# Replacements in a nanobody modeled against a VOC domain protein

The target was a VOC domain-containing protein from Chloroflexota.

Target sequence: MEITHVAHIAKCVNNLEKSLEFYRDLLGFNVKMQQTQEMLNRPGSQSNHMYQSVHNHRTVANIYMSESDTIPFLVLTSHPDDKIDQNPIKLDQVGITHLSFKVKDLDATIKEFLSNGVKLAGNESDFRDTNGLIRTFFVYDPDGILVQFE

Starting nanobody, numbered sequentially along the chain: QVQLVETGGGLVQAGGSLRLSCVASGGTYTFAAMGWFRQAPGKERDFVAGINFEGDSPYYQDSVKGRFTISRDNAKNTVYLQMNSLKPEDTAVYYCKASIPDPDYKYSLYFVWGRGTLVTVSS

Predicted structure:
Amino acid sequence: MEITHVAHIAKCVNNLEKSLEFYRDLLGFNVKMQQTQEMLNRPGSQSNHMYQSVHNHRTVANIYMSESDTIPFLVLTSHPDDKIDQNPIKLDQVGITHLSFKVKDLDATIKEFLSNGVKLAGNESDFRDTNGLIRTFFVYDPDGILVQFE
Amino acid sequence: QVQLVETGGGLVQAGGSLRLSCVASGGTYTFAAMGWFRQAPGKERDFVAGINFEGDSPYYQDSVKGRFTISRDNAKNTVYLQMNSLKPEDTAVYYCKASIPDPDYKYSLYFVWGRGTLVTVSS
């Protein structure tokens, strides 16, 4: 077995357009594919036993950090006809707890988030060292999932 | 639907001052933040200044810090940008932006943009 790359990271979201307002419009990701799929009456669908319940529709968006088709990319999925009630995972819970993105200017990035009213996962002072420098910070995406910047 | 209207743009000589106003209208709102962006010809829209309404904390791009002051009037849903010591490099269309919490999605924001007001700083 030889694993070469992470191809993508998939994330189920409560509302695809709300997530795109964050990832596409605020963070600047490029949407390469977006569609709504009719799920009901697809015998042999590999996804049926991977779900907690039956869904009529699934929305999908493939989003990229650049204009080229570089990997890894993100896959956002939602079930627009159904409410999926789940508390966001915290850092000490079992599961994939967060995504981390590199940025050119971390101090400028946190200022832009705060100026837009985006809530930090903590206080601004929690992310500054004794010299006032920021090494990382966390925000919440629309579903309350932690997103890290470094 | 909320609408943002900018006023106070115009032509001014270098070293001069202008005060921009942004008035929000079209209903009752609870804002998370309001601020200013600018777009010079051939460039992308850049952040200038903003106020986070939690704690009334102002934020500034480094190039305007000390020269520009953002403030608000809660009673009038109005945000102001006082621009002092203006430079030709400050020439741009200035846009107001507002962020409104989505009542149905705890962590979601709704963004609204104004039409912009032109500021020209001559040498």

All structures and effects on binding were computed, and none was tested by experiment.

## E54W

Variant E54W was predicted to behave as a poorer binder than the starting design, which remained the current lead. Glu54, in CDR2, had only grazed target Lys119, yet with tryptophan there the nanobody could not be placed reliably on the target. A negative charge near the lysine may have been useful, or the bulky indole may have been hard to accommodate.

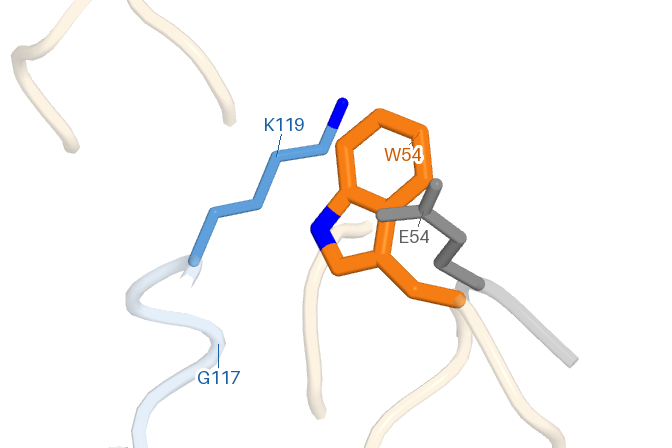
E54W beside target Gly117 and Lys119, with the old side chain in gray, the new one in orange and target residues in blue. Only one of the repeated predictions is pictured each time, with dashes for its possible hydrogen bonds; only those that persist from model to model count as bonds in the text.

## P58T

The P58T variant was expected to lose much of its affinity and was discarded. Pro58 of CDR2 had made no consistent contact with the target, so contacts did not explain why the mutant lacked a dependable binding mode. Proline restricts the backbone and perhaps helped position neighboring Tyr59 against target Leu114 and Ser115.

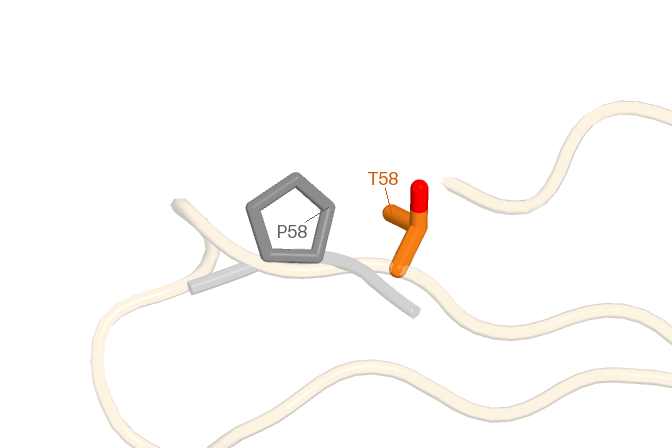
P58T, with no target residue near enough to be drawn.

## Y105T/Y107R

In mutant Y105T/Y107R, computed binding was greatly diminished, and the current lead stood. Both tyrosines belonged to CDR3: Tyr105 had hydrogen-bonded to target Asn15 and rested against Asn15 and Lys18, while Tyr107 had covered target Tyr140, Pro142 and Gly144. No convincing complex emerged with threonine and arginine. Loss of the broad aromatic surfaces was a likely cause, although the two effects could not be separated.

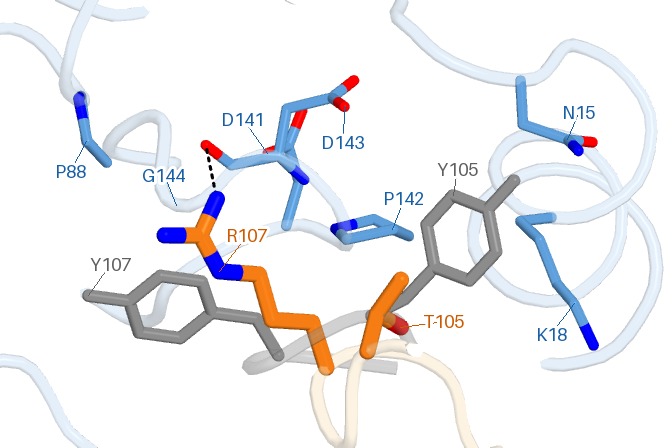
Y105T/Y107R among target residues including Asn15, Lys18, Pro142 and Gly144.

## G55S/Y110S

Variant G55S/Y110S behaved as an improved binder in the model and became the current lead. Position 55, in CDR2, made no lasting contact before or after. In CDR3, Tyr110 had also lacked a steady partner, whereas Ser110 hydrogen-bonded to target Lys18, and nearby Tyr107 gained packing against target Lys119. A small polar residue plausibly suited this charged surface, but this mutant alone could not assign the gain to either serine.

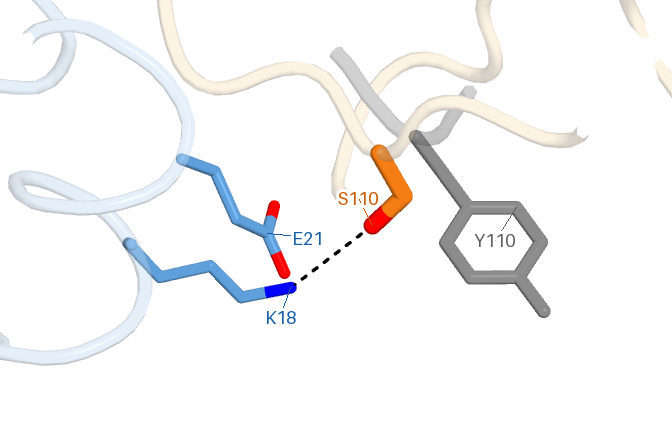
Y110S beside target Lys18 and Glu21.

## Y59F

The Y59F variant was predicted to lose affinity sharply and was not kept. Tyr59 of CDR2 had lain against the target helix at Lys111, Leu114 and Ser115, and the mutant had no reliable placement. Phenylalanine retains the ring, and the missing hydroxyl had made no identified hydrogen bond to the target, so the contacts left this loss unexplained.

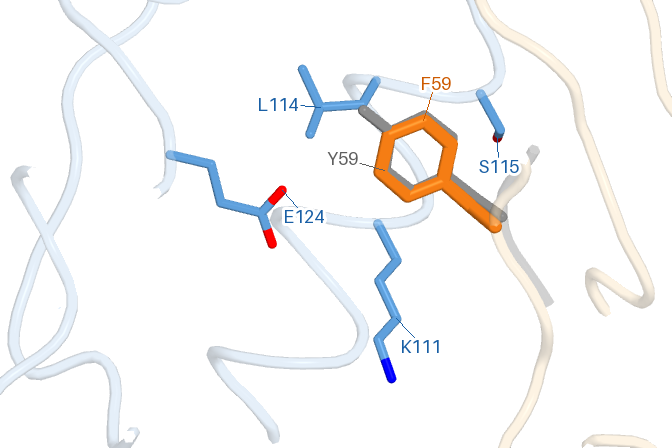
Y59F beside target Lys111, Leu114, Ser115 and Glu124.

## K106E

In mutant K106E, predicted binding was roughly preserved. Lys106 of CDR3 had no regular partner on the target, and glutamate only brushed target Lys119. The charge reversal produced no salt bridge, suggesting that this side chain lay at the margin of the interface. The current lead kept its lysine.

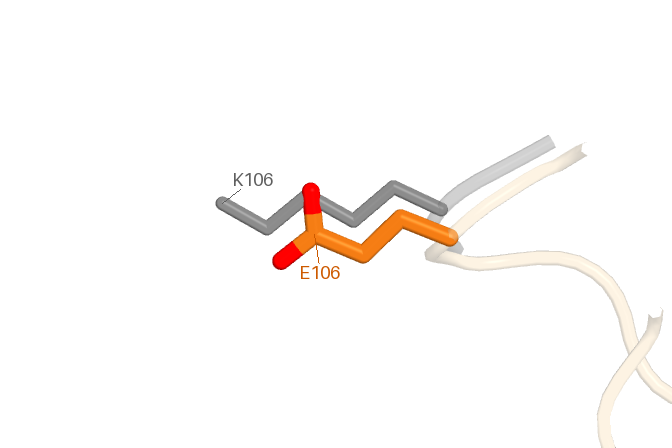
K106E, with no target residue close enough to appear.

## S108G

Variant S108G was modeled as a stronger binder and became the current lead. Ser108 of CDR3 had pressed against target Pro142, which glycine scarcely reached, but binder Asp102 gained packing against target Lys18. Glycine allows backbone angles that other residues disfavor, and it may have let the loop settle more comfortably.

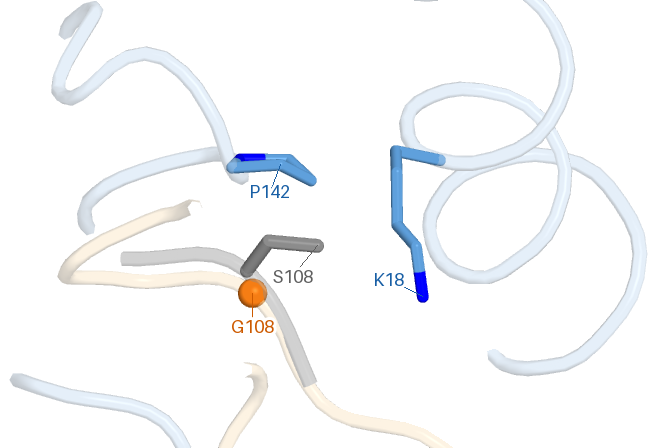
S108G near target Lys18 and Pro142.

## A33P/S110G

The A33P/S110G variant was expected to bind far more weakly, and neither replacement was retained. Ala33 of CDR1 had sat against target Asn116, and Ser110 of CDR3 had hydrogen-bonded to target Lys18. The mutant yielded no trustworthy complex. Proline might have crowded Asn116 or strained the binder's backbone, while glycine removed the serine hydroxyl; either or both could have been responsible.

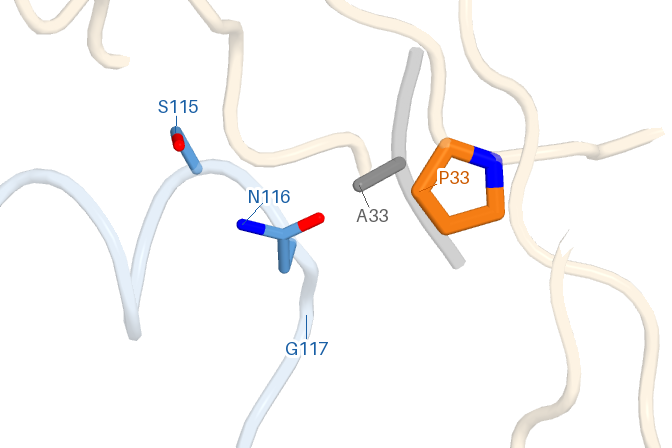
A33P, laid onto the earlier design's pose, beside target Ser115, Asn116 and Gly117.

## A33G

In mutant A33G, computed binding was enhanced, making it the current lead. Glycine gave up alanine's packing against target Asn116 and only skimmed Ser115 and Asn116, and binder Lys97 lost its hydrogen bond to Asn116. In exchange, binder Ser99 packed against that asparagine, while the framework engaged target Lys111 through Phe47 packing and a Tyr60 backbone hydrogen bond. Removing a methyl group from CDR1 apparently let the target helix seat better.

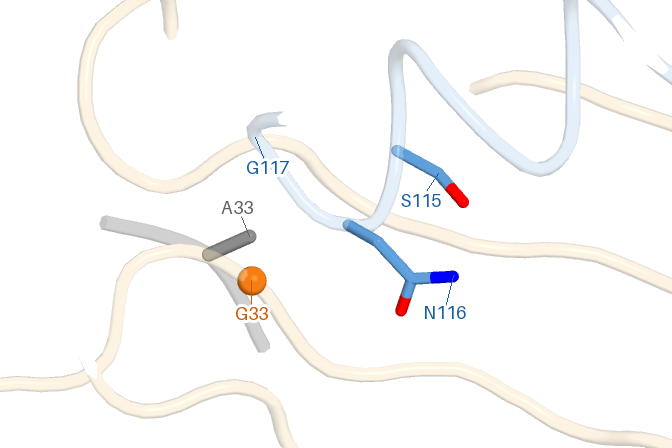
A33G beside target Ser115, Asn116 and Gly117.

## N52Y/S110T

Variant N52Y/S110T was predicted to be a compromised binder and was set aside. In CDR2, Asn52 had hydrogen-bonded to the backbone of target Leu114; tyrosine instead leaned on Leu114 and Gly117. Binder Ser110, by then only grazing target Glu21, became a threonine that hydrogen-bonded to both Lys18 and Glu21. Binder Asp102 escaped the like charge of Glu21, but binder Phe111 lost its packing against target Asp25. The added bulk may have shifted the loops at a cost greater than the new contacts repaid, though neither replacement was tested alone.

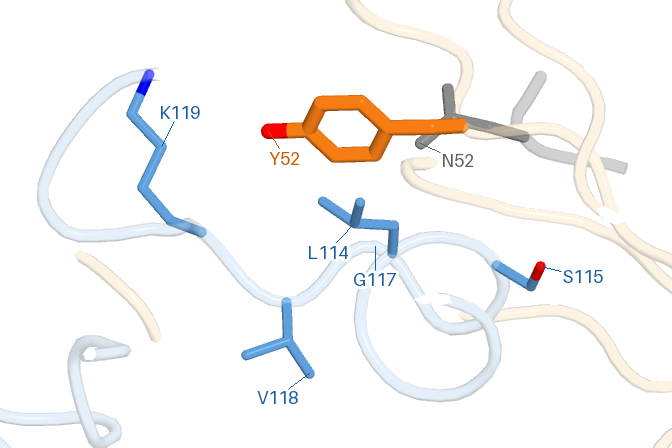
N52Y among target Leu114, Ser115, Gly117, Val118 and Lys119.

## S99Y

The S99Y variant suffered a large loss of predicted affinity, leaving the current lead unchanged. Ser99 of CDR3 had nestled against target Asn116 and hydrogen-bonded to its backbone. With tyrosine, no well-defined complex was found. Both residues carry a hydroxyl, but tyrosine holds it beyond a ring that probably could not fit this close approach.

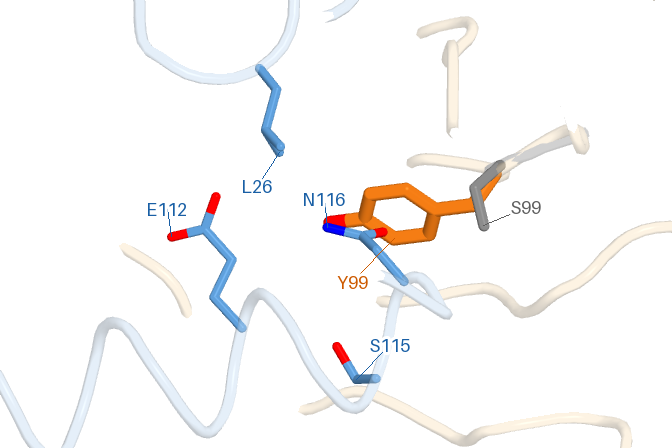
S99Y, superimposed on the earlier design's pose, near target Leu26, Glu112, Ser115 and Asn116.

## N52L

In mutant N52L, modeled binding was about the same, and the current lead kept asparagine. Leucine traded the hydrogen bond to the target Leu114 backbone for glancing contacts with Leu114, Ser115 and Gly117. Binder Phe47 and Asp102 also lost packing against target Ser115 and Lys18, respectively. The hydrogen bond therefore seemed dispensable, although the contacts did not show what offset these losses.

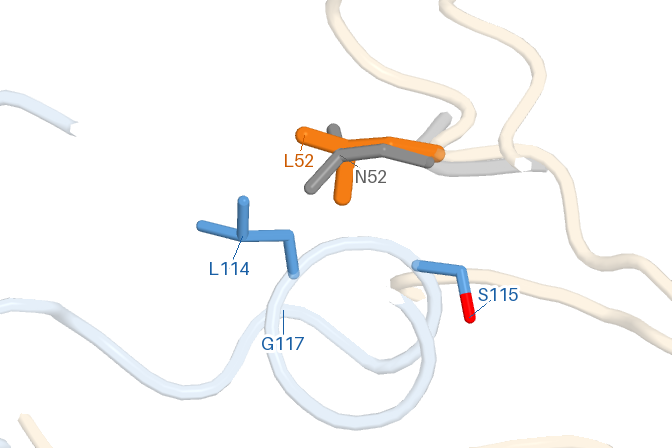
N52L beside target Leu114, Ser115 and Gly117.

## S110Y

Variant S110Y, which restored the original CDR3 residue, was computed to be a weaker binder, so serine stayed. Both side chains made only faint contact with target Glu21, leaving the difference without a direct explanation. The reversal did isolate position 110, however, and suggested that Y110S had contributed to the earlier gain from G55S/Y110S.

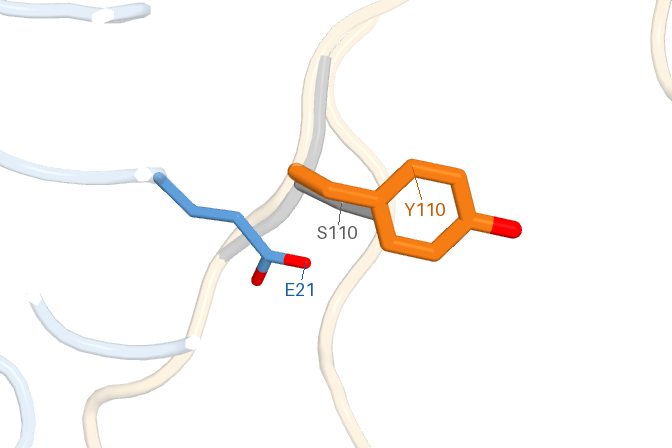
S110Y beside target Glu21.

## K97R

The K97R variant was expected to keep roughly the affinity of the current lead and was not adopted. Lys97, at the base of CDR3, had lightly touched target Leu26, Glu112 and Asn116, whereas arginine formed a salt bridge with Glu112. Binder Asn52 gained packing against target Ser115, but binder Phe111 lost it against target Asp25. These changes may have canceled, especially since pairing charges carries a cost in displaced water.

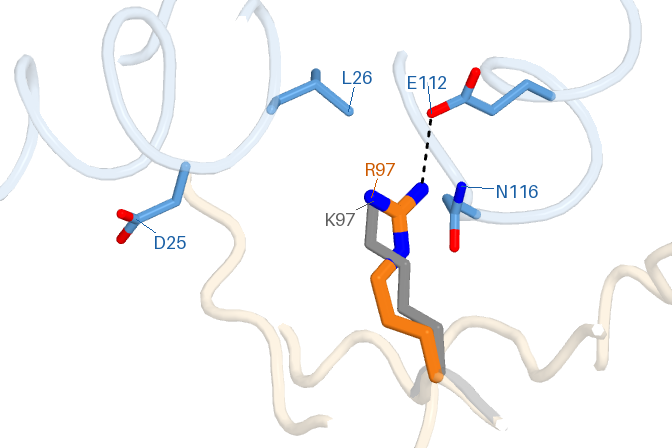
K97R among target Asp25, Leu26, Glu112 and Asn116.

## Y107I

In mutant Y107I, predicted binding was severely diminished, and tyrosine was retained. Tyr107 of CDR3 had spanned target Lys119, Tyr140, Pro142 and Gly144, and the mutant could not be positioned with confidence. Isoleucine is hydrophobic but short and branched. The result pointed to a need for tyrosine's flat ring and reach, consistent with the earlier double mutant that placed arginine here.

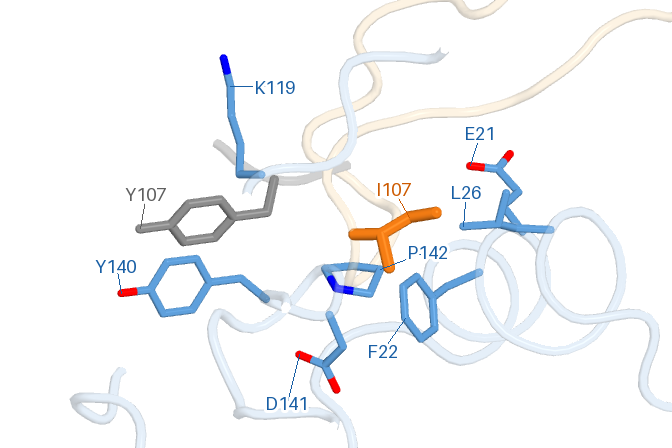
Y107I, overlaid on the earlier design's pose, with target residues including Lys119, Tyr140 and Pro142.

## Y59F with Gly33 and Gly108 present

Variant Y59F behaved in the model as a binder about equivalent to the current lead, which kept tyrosine. Phenylalanine covered target Lys111, Leu114 and Ser115 just as tyrosine had, implying that the ring sufficed. The same replacement had fared far worse before S108G and A33G were adopted. Those glycines may have made the interface more tolerant, or the earlier result may have reflected uncertainty in the prediction.

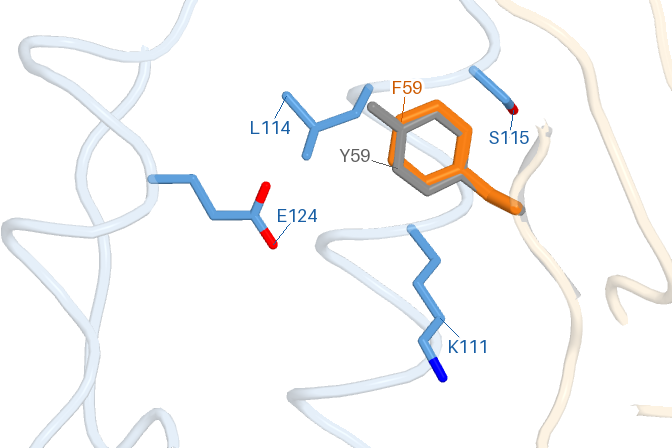
Y59F in the later design, beside target Lys111, Leu114, Ser115 and Glu124.

## A33G/G55S/S108G/Y110S

The best design carried A33G/G55S/S108G/Y110S. It was predicted to bind far better than the starting nanobody, and its interface was modeled with confidence.

Final sequence: QVQLVETGGGLVQAGGSLRLSCVASGGTYTFAGMGWFRQAPGKERDFVAGINFESDSPYYQDSVKGRFTISRDNAKNTVYLQMNSLKPEDTAVYYCKASIPDPDYKYGLSFVWGRGTLVTVSS

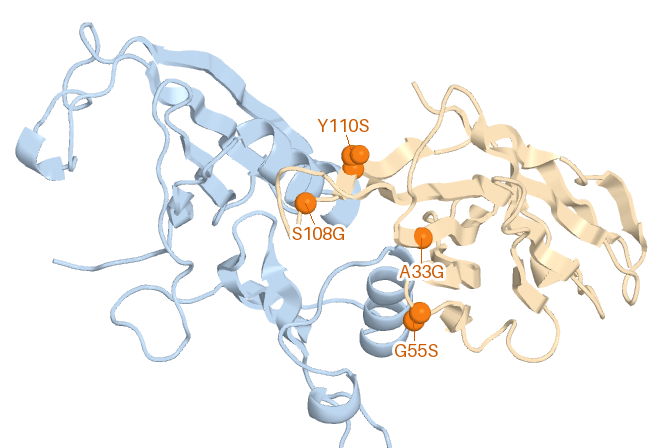
The final complex, with the target in pale blue, the binder in pale orange and side chains that differ from the start as orange spheres.

The predictions favored a binder that laid aromatic rings across this target. The strongest evidence was for Tyr107, against target Lys119, Tyr140, Pro142 and Gly144. The target helix spanning Lys111 to Ser115 was met by binder Phe37, Phe47 and Tyr59, with phenylalanine also serving at position 59 in the final background. Binder Tyr105 covered target Asn15 and Lys18, Phe111 covered target Asp25, Leu26 and Asn116, and aliphatic Leu109 met target Val118, although none of these three was tested singly. Acidic binder residues Glu54, Asp62 and Asp102 formed salt bridges with target Lys119, Lys111 and Lys18, respectively.

Between these larger groups, the predictions favored small binder residues: glycine at 33 and 108, and serine at 99 and 110. They disfavored tyrosine at 99 or 110, tryptophan at 54, threonine in place of Pro58 and loss of the ring at 107. Extra hydrogen bonds or a new salt bridge did not reliably improve computed binding, whereas every improved mutant included a replacement that made a side chain smaller.